# A Minibinder Interface on Helicobacter pylori GTP Cyclohydrolase 1

The surface that this minibinder covers on GTP cyclohydrolase 1 from Helicobacter pylori runs from a largely hydrophobic helical patch, across several strands, to a short helix and a more polar loop. The 93-residue binder meets it mainly through its second and third helices.

Target sequence: MENFFNQFFENIGEDKNREGLKETPKRVQELWKFLYKGYKEDPKVALKSAYFQGVCDEMIVAQNIEFYSTCEHHLLPFLGNISLGYIPKEKIVGISAIAKLIEIYSRRLQIQERLTTQIAETFDEIIEPRGVIVVCEAKHLCMSMQGVQKQNAIIKTSVLKGLFKKDPKTRAEFMQLLKS

Starting binder sequence: GKKMDKLLKKYEKLAEKSKNEAKKKFIKYAEIAARLYFALLRKEAKNSPEGRQKLKRFLKKVKSIGRTFAKGSDVDFDDDEISDEEVQEYIND

A model of the two together, with the target as the first chain:
């Protein structure tokens, strides 16, 4: 690990012994333990332990859940909000379980599209809802991100399953609820 | 350089003010990562117009993400508009 940072500092033309850089390797390694804790957690197990049996005919929306992640291309931060809507069949989860699911996948090296997909697929598999939609809005420090780019440098991705994919009225209802 | 240090000092202030431990740690990482990536982009910017444009976009995003971290605080970021003269100041510093 020390060898990695020495080579990096030399490559960028910095002095590894400069006072401002002496503690950088240690600080980064400690922060990496926090930032990548999601690799040590199983999102399926976390979700299985947090749902309960219940019947609800109405859409449930967890809106604007803050997330922080790192881009696998450059190890640079991207951050924003994730909203998840679902129509339960036989399993209901609380907002804290949804937030935990998002956290586990966010604390990994990511791309925004994969992050959005992983949340939706795991939720769909474990909770087995009539439908689920996940929407992610984020800003990226990485300059090479050229995926779904909007005019204001906010990138939006979404994944739809079941009724949200099949039924435009269900999608419209979700979008209307996000506005409120 | 001094100009980048001044910009990233605002990230340091935001981390100190944050009550959310997760957000605090993420801001601390973002500061370090931005500083290291700036060193790479500054080197590229000295060597080509393409590198210069990359640095310009990077600096804009550092300010924009800083404002997102600062939501609801009194830490202020300049407009994320950056002139070519300002980019040159970052390069020369």
């Amino acid at each position: 690990m020390e060898n990695f940072f020495n080579q990096f500092f030399e490559n960028i033309g910095e002095d590894k012994n400069r006072e401002g850089l002496k503690e950088t390797p240690k600080r980064v390694q400690e922060l990496w333990k926090f930032l990548y804790k999601g690799y040590k957690e199983d999102p399926k197990v976390a979700l299985k332990s947090a749902y309960f049996q219940g019947v609800c005919d109405e859409m449930i929306v967890a809106q604007n859940i803050e997330f922080y992640s790192t881009c696998e291309h450059h190890l640079l931060p991207f951050l924003g909000n994730i909203s998840l809507g679902y129509i339960p069949k036989e399993k209901i989860v609380g907002i804290s379980a949804i937030a935990k699911l998002i956290e586990i996948y966010s604390r990994r090296l990511q791309i925004q599209e994969r992050l959005t997909t992983q949340i939706a697929e795991t939720f769909d598999e474990i909770i087995e809802p009539r439908g689920v939609i996940v929407v992610c809005e984020a800003k990226h420090l990485c300059m090479s991100m050229q995926g779904v780019q909007k005019q204001n440098a906010i990138i939006k991705t979404s994944v739809l399953k079941g009724l949200f994919k099949k039924d435009p009225k269900t999608r419209a209802e979700f979008m209307q609820l996000l506005k409120s | 350089g001094k100009k980048m240090d001044k910009l990233l000092k605002k990230y340091e202030k935001l981390a100190e003010k944050s009550k959310n431990e997760a957000k605090k740690k993420f801001i601390k990482y973002a500061e370090i990562a931005a500083r290291l990536y700036f060193a790479l982009l500054r080197k590229e910017a000295k060597n080509s117009p393409e590198g210069r444009q990359k640095l310009k976009r990077f600096l804009k995003k550092v300010k924009s993400i800083g404002r997102t971290f600062a939501k609801g605080s009194d830490v202020d970021f300049d407009d994320d508009e950056i002139s070519d003269e300002e980019v040159q100041e970052y390069i020369n510093d």

All structures and outcomes described here are computed predictions, and none has been checked by experiment. Each trial is compared with the parent sequence, the best design up to that point.

## Helix 3 and the target's polar loop

The first trial puts tyrosine in place of Arg57, in helix 3, and our calculations indicate that this favors complex formation. The arginine rests against target Met143, whereas the tyrosine also reaches Lys150 and Gln151. Its ring may offer a broader packing surface, without a positive charge near the target lysine. Tyr57 is carried forward.

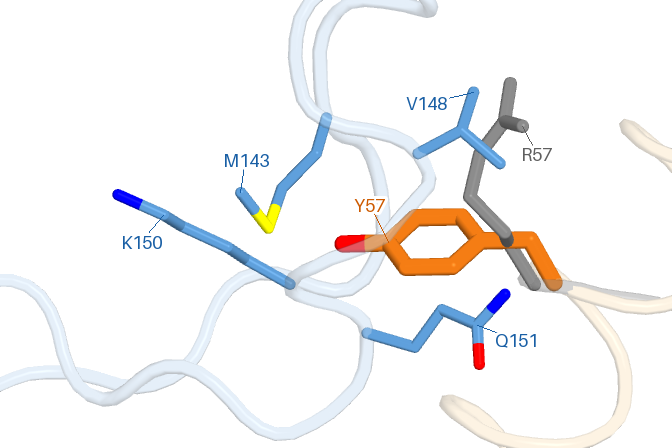
Tyrosine (orange) in place of binder Arg57 (gray), with target Met143, Val148, Lys150 and Gln151 in blue. These views use one predicted model apiece and draw its polar contacts as dashes; the description keeps to bonds found in a majority of the models.

With asparagine in place of Lys60, one turn along the helix, predicted affinity stays about the same. Either side chain lies against target Gln151, and small gains elsewhere come with small losses. The parent sequence stands.

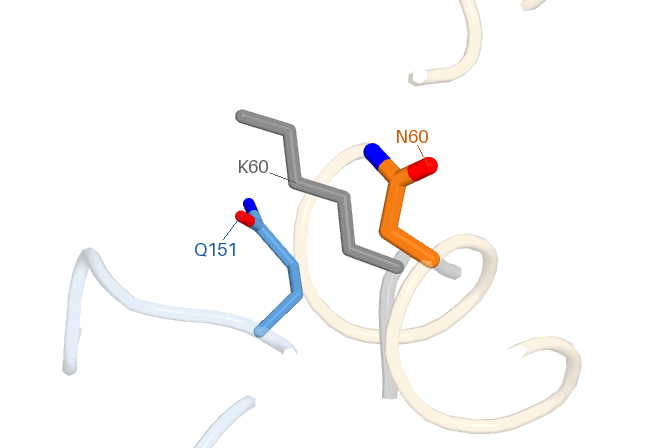
Asparagine in place of binder Lys60, beside target Gln151.

For phenylalanine in place of Tyr57, the prediction in a word is worse. The ring keeps target Met143 and Lys150 and trades Gln151 for Gln146 and Gln149. Tyrosine's hydroxyl may suit this polar loop better, although it forms no hydrogen bond to the target in the parent sequence. Binder Arg35 also comes close to the like-charged target Arg18. Tyr57 stays.

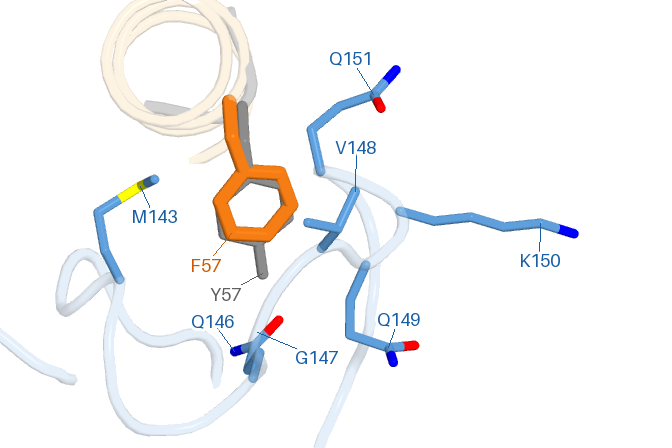
Phenylalanine in place of binder Tyr57, with target Met143, Gln146, Gln149, Lys150 and Gln151.

## Helix 2 across the target's strands

Introducing methionine in place of Phe26, in helix 2, improves the binder's modelled grip. Methionine keeps target Tyr68, Ser69 and Pro77 but gives up Leu35, while binder Glu21, Ala22 and Tyr29 gain contacts with target Phe34, Tyr68 and Pro77, respectively. A flexible hydrophobic chain may let the helix settle better than a rigid ring does. Met26 is adopted.

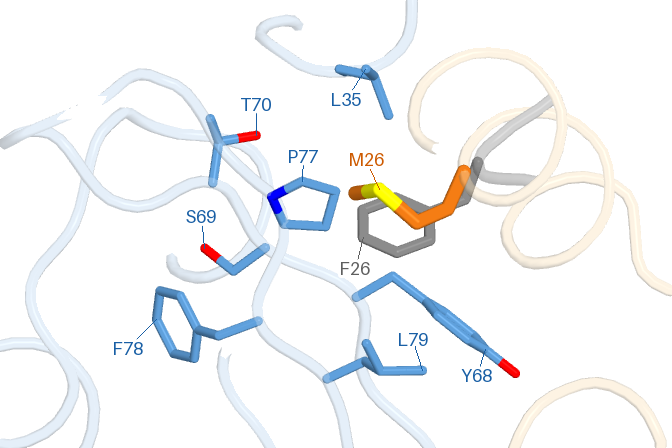
Methionine in place of binder Phe26, with target Leu35, Tyr68, Ser69 and Pro77.

Per the model, tryptophan in place of Tyr37, further along helix 2, probably impairs recognition severely. The tyrosine hydrogen-bonds to the backbone of target His74 and lies against Leu76 and Met145. The variant cannot be placed reliably on the target, so it is only an inference that the larger ring fits poorly and forfeits that bond. Tyr37 is retained.

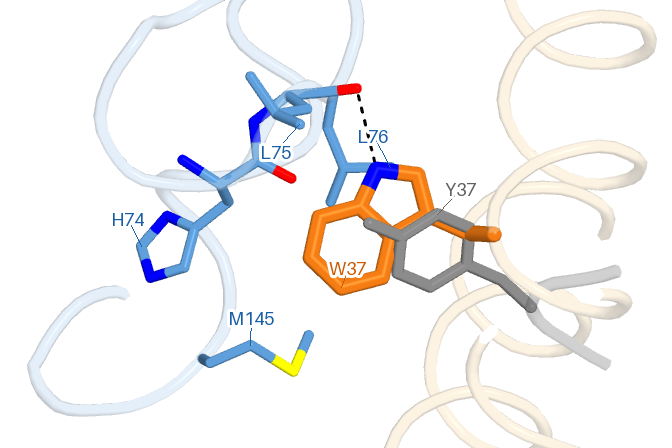
Tryptophan in place of binder Tyr37, with target His74, Leu75, Leu76 and Met145.

## The inner faces of both helices

The next trial combines phenylalanine in place of Ala22 (helix 2) with leucine in place of Lys54 (helix 3), and our calculations indicate that the pair disfavors complex formation. Phe22 adds target Leu35 and Arg107 to alanine's contacts with Phe34 and Tyr68. Leu54 meets target Met143, where the lysine only grazes Ser144. Binder Glu21 loses target Phe34, and the hydrogen bond from binder Tyr37 moves from the backbone of target His74 to its side chain. This trial cannot separate the two replacements, and neither is kept.

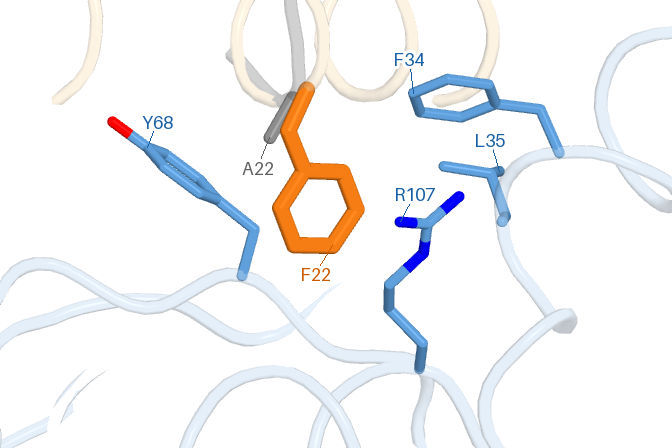
Phenylalanine in place of binder Ala22, with target Phe34, Leu35, Tyr68 and Arg107.

With tyrosine in place of Lys61, in helix 3, affinity is expected to decrease. The lysine touches target His140 and Leu141 and bonds to the His140 backbone. Tyrosine leaves His140, adds Met143, Ser144, Lys150 and Gln151, and bonds to the backbone of target Val148 and Lys150. These richer contacts do not explain the decline, though accommodating the ring may strain the loop. The replacement is dropped.

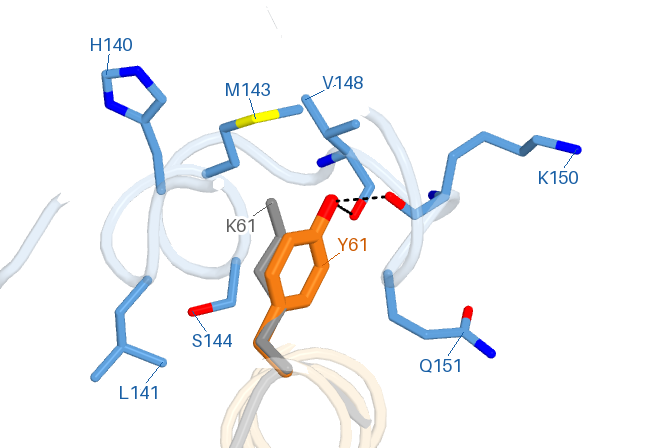
Tyrosine in place of binder Lys61, with target His140, Leu141, Val148 and Lys150.

For arginine in place of Lys25 (helix 2) together with tryptophan in place of Ile65 (helix 3), the prediction, in short, is far worse. Arg25 preserves the contacts with target Leu31 and Phe34. Ile65 sits among target Leu79, Lys139 and Leu141, whereas Trp65 exchanges the first two for Leu76 and bonds to the Leu141 backbone. Binder Phe58 and Lys61 both lose target Leu141, which suggests crowding by the indole, although its effect is not isolated. Both replacements are discarded.

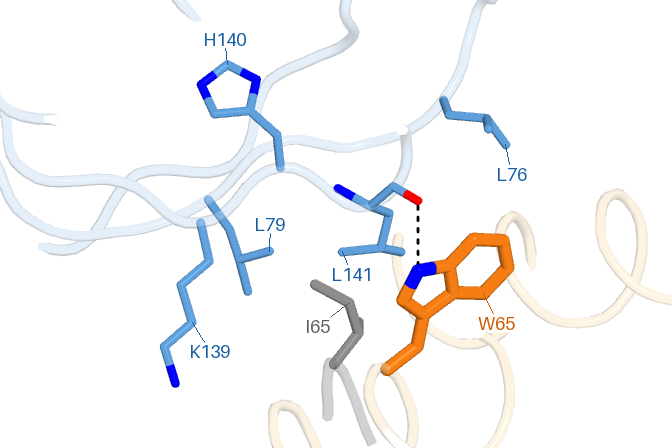
Tryptophan in place of binder Ile65, with target Leu76, Leu79, Lys139 and Leu141.

Introducing leucine in place of Met26 and asparagine in place of Asp80, a loop residue, leaves the modelled grip about unchanged. Leucine holds target Tyr68 and Pro77 but not Ser69, and Asn80 lacks the aspartate's hydrogen bond to target Asn152. New packing, such as binder Ala30 against target Pro77, may compensate. The parent sequence stands.

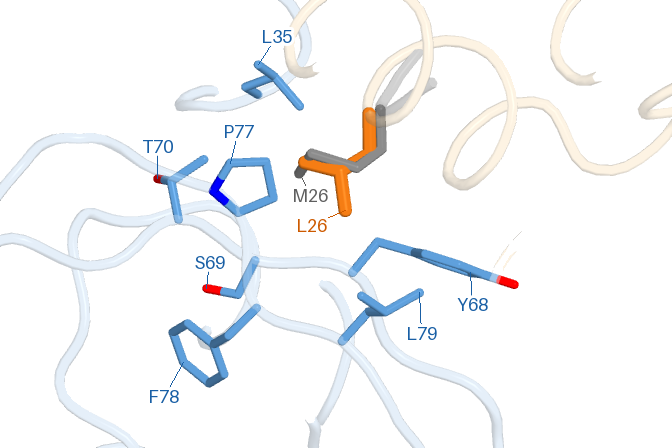
Leucine in place of binder Met26, with target Tyr68, Ser69 and Pro77.

Per the model, phenylalanine in place of Leu36 (helix 2) with alanine in place of Lys61 probably enhances recognition slightly. Phe36 keeps target Phe8 and Phe9 and adds Thr24. Ala61 gives up the backbone bond to target His140 and only brushes Leu141, so that bond appears dispensable. Both replacements are carried forward, although this trial alone credits neither.

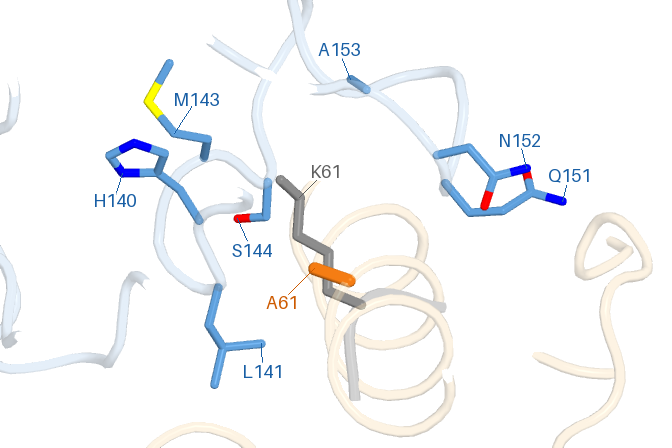
Alanine in place of binder Lys61, with target His140 and Leu141.

## The ends of the helices

Our calculations indicate that serine in place of Thr68, late in helix 3, is neutral toward complex formation. Both residues hydrogen-bond to target Lys139, suggesting that threonine's methyl group adds little. Thr68 remains.

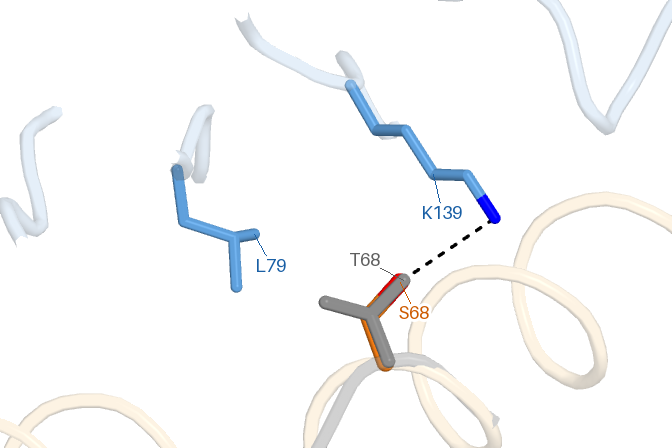
Serine in place of binder Thr68, with target Leu79 and Lys139.

With tyrosine in place of Lys43, late in helix 2, predicted affinity decreases. The lysine skims target Asn11 and Ile12, while the tyrosine finds no lasting partner. Binder Phe36 also loses target Thr24, but the contacts offer no firm explanation. The replacement is dropped.

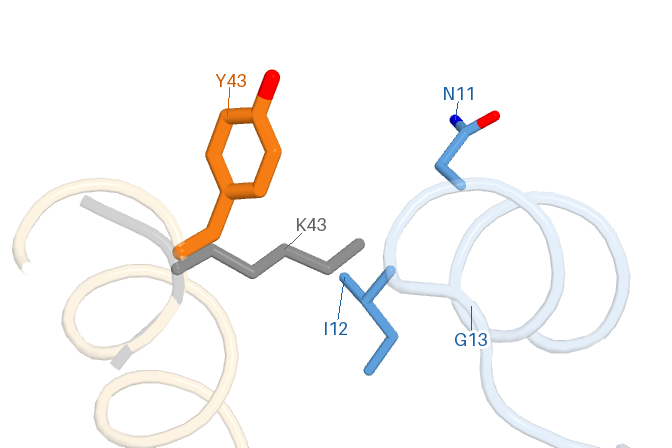
Tyrosine in place of binder Lys43, with target Asn11, Ile12 and Gly13.

For valine in place of Lys43, the one-word prediction is neutral. Valine also makes no persistent target contact, so the tyrosine's penalty probably reflects something about its ring more than the loss of lysine. Lys43 stays.

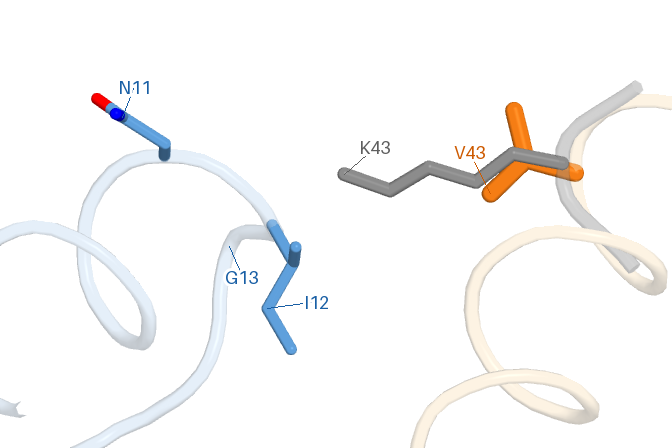
Valine in place of binder Lys43, with target Asn11, Ile12 and Gly13.

## The target's helical patch

Introducing leucine in place of Tyr29 (helix 2) and threonine in place of Ser64 (helix 3) greatly loosens the modelled grip. In the parent sequence, Tyr29 lies against target Trp32 and Leu35 and bonds to the Leu75 backbone, while Ser64 lightly contacts target Lys139, Gln151 and Asn152. No dependable bound arrangement emerges for the variant. Losing the tyrosine's ring and hydroxyl is a plausible cause, but threonine may contribute. Neither is kept.

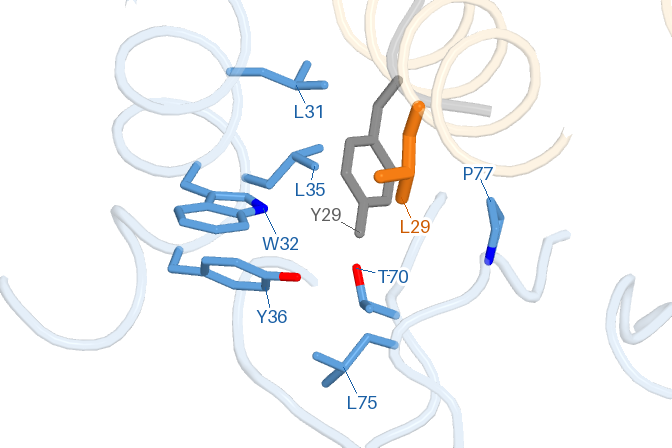
Leucine in place of binder Tyr29, with target Trp32, Leu35 and Leu75.

Per the model, leucine in place of Phe36 probably leaves recognition intact. This reversal loses target Thr24 but keeps Phe8 and Phe9, so either hydrophobic residue seems adequate. It also points tentatively to Ala61 as the source of the earlier slight gain. The parent sequence keeps Phe36.

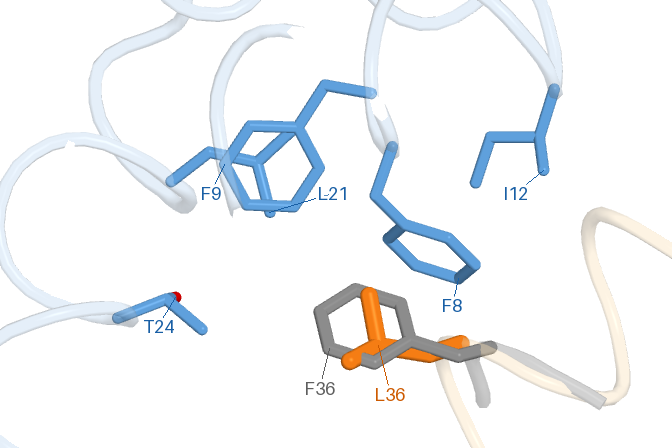
Leucine in place of binder Phe36, with target Phe8, Phe9 and Thr24.

## From the polar loop back across the strands

With asparagine in place of Lys60, now in a parent sequence carrying Met26, Phe36 and Ala61, affinity is expected to increase slightly. Here the lysine scarcely reaches target Gln149 and Gln151, whereas asparagine settles against Gln151. Binder Arg67 also bonds to target Asn152, and binder Ala39 meets target Ile12. The earlier trial may have been neutral because lysine already made the Gln151 contact there. Asn60 is adopted.

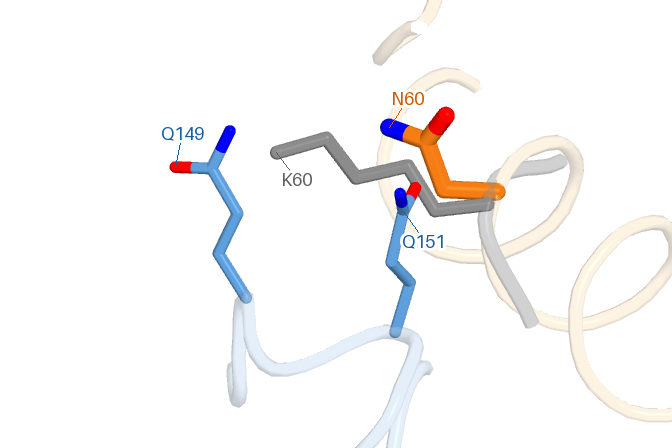
Asparagine in place of binder Lys60, with target Gln149 and Gln151.

For histidine in place of Glu81, in a binder loop, the prediction in a word is neutral. The glutamate has no stable contact, and histidine only grazes target Gln151 and Asn152, probably too lightly to matter. Glu81 remains.

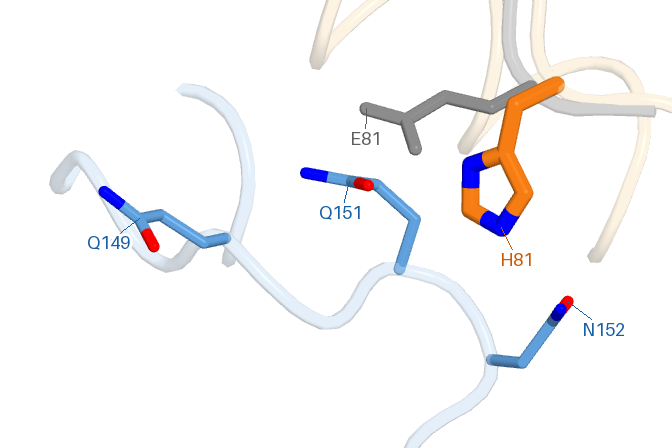
Histidine in place of binder Glu81, with target Gln149, Gln151 and Asn152.

Introducing valine in place of Ile65 leaves the modelled grip essentially unchanged. Valine keeps target Leu79 and Leu141 but loses Lys139, while binder Val62 gains target Leu141. A slightly smaller branched residue thus seems to be tolerated. Ile65 stays.

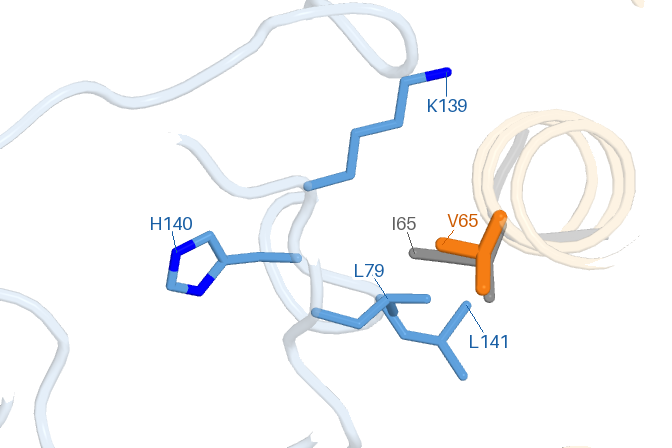
Valine in place of binder Ile65, with target Leu79, Lys139 and Leu141.

Per the model, phenylalanine in place of Ala22, this time alone, probably leaves recognition as it is. The ring adds target Leu35, Glu103 and Arg107 to Phe34 and Tyr68, without evident benefit. This casts suspicion on Leu54, or on the pairing, in the earlier double replacement, although the parent sequence has since changed. Ala22 is retained.

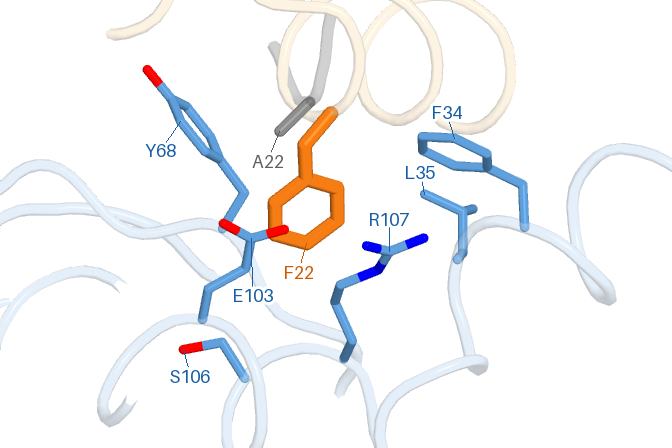
Phenylalanine in place of binder Ala22, with target Phe34, Leu35, Tyr68, Glu103 and Arg107.

## The interface as a whole

The best design carries Met26, Phe36, Tyr57, Asn60 and Ala61, and is predicted to bind far better than the starting sequence.

Final binder sequence: GKKMDKLLKKYEKLAEKSKNEAKKKMIKYAEIAARFYFALLRKEAKNSPEGRQKLKYFLNAVKSIGRTFAKGSDVDFDDDEISDEEVQEYIND

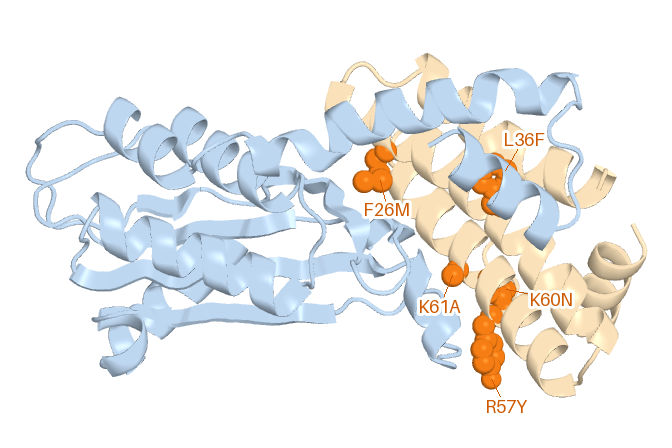
The final complex, with the target in pale blue, the binder in pale orange and the side chains that differ from the start as orange spheres.

On binder helix 2, the predictions favor tyrosines at 29 and 37, each combining hydrophobic packing with a hydrogen bond to the target backbone, although only Tyr37 is tested alone. They prefer methionine to phenylalanine at 26, where leucine also appears tolerable, and accept leucine or phenylalanine at 36. On helix 3, they favor tyrosine at 57 against the polar loop, isoleucine or valine at 65 between target Leu79 and Leu141, and threonine or serine at 68 to meet target Lys139. Asparagine at 60 and, less certainly, alanine at 61 bring small gains.

The predictions argue against tryptophan at binder position 37, phenylalanine at 57 and tyrosine at 43 or 61. Paired replacements also suggest caution with tryptophan at 65 and leucine at 29 or 54. Across this surface, they favor side chains that match the available space and polarity, and extra bulk often brings no benefit even where it adds contacts.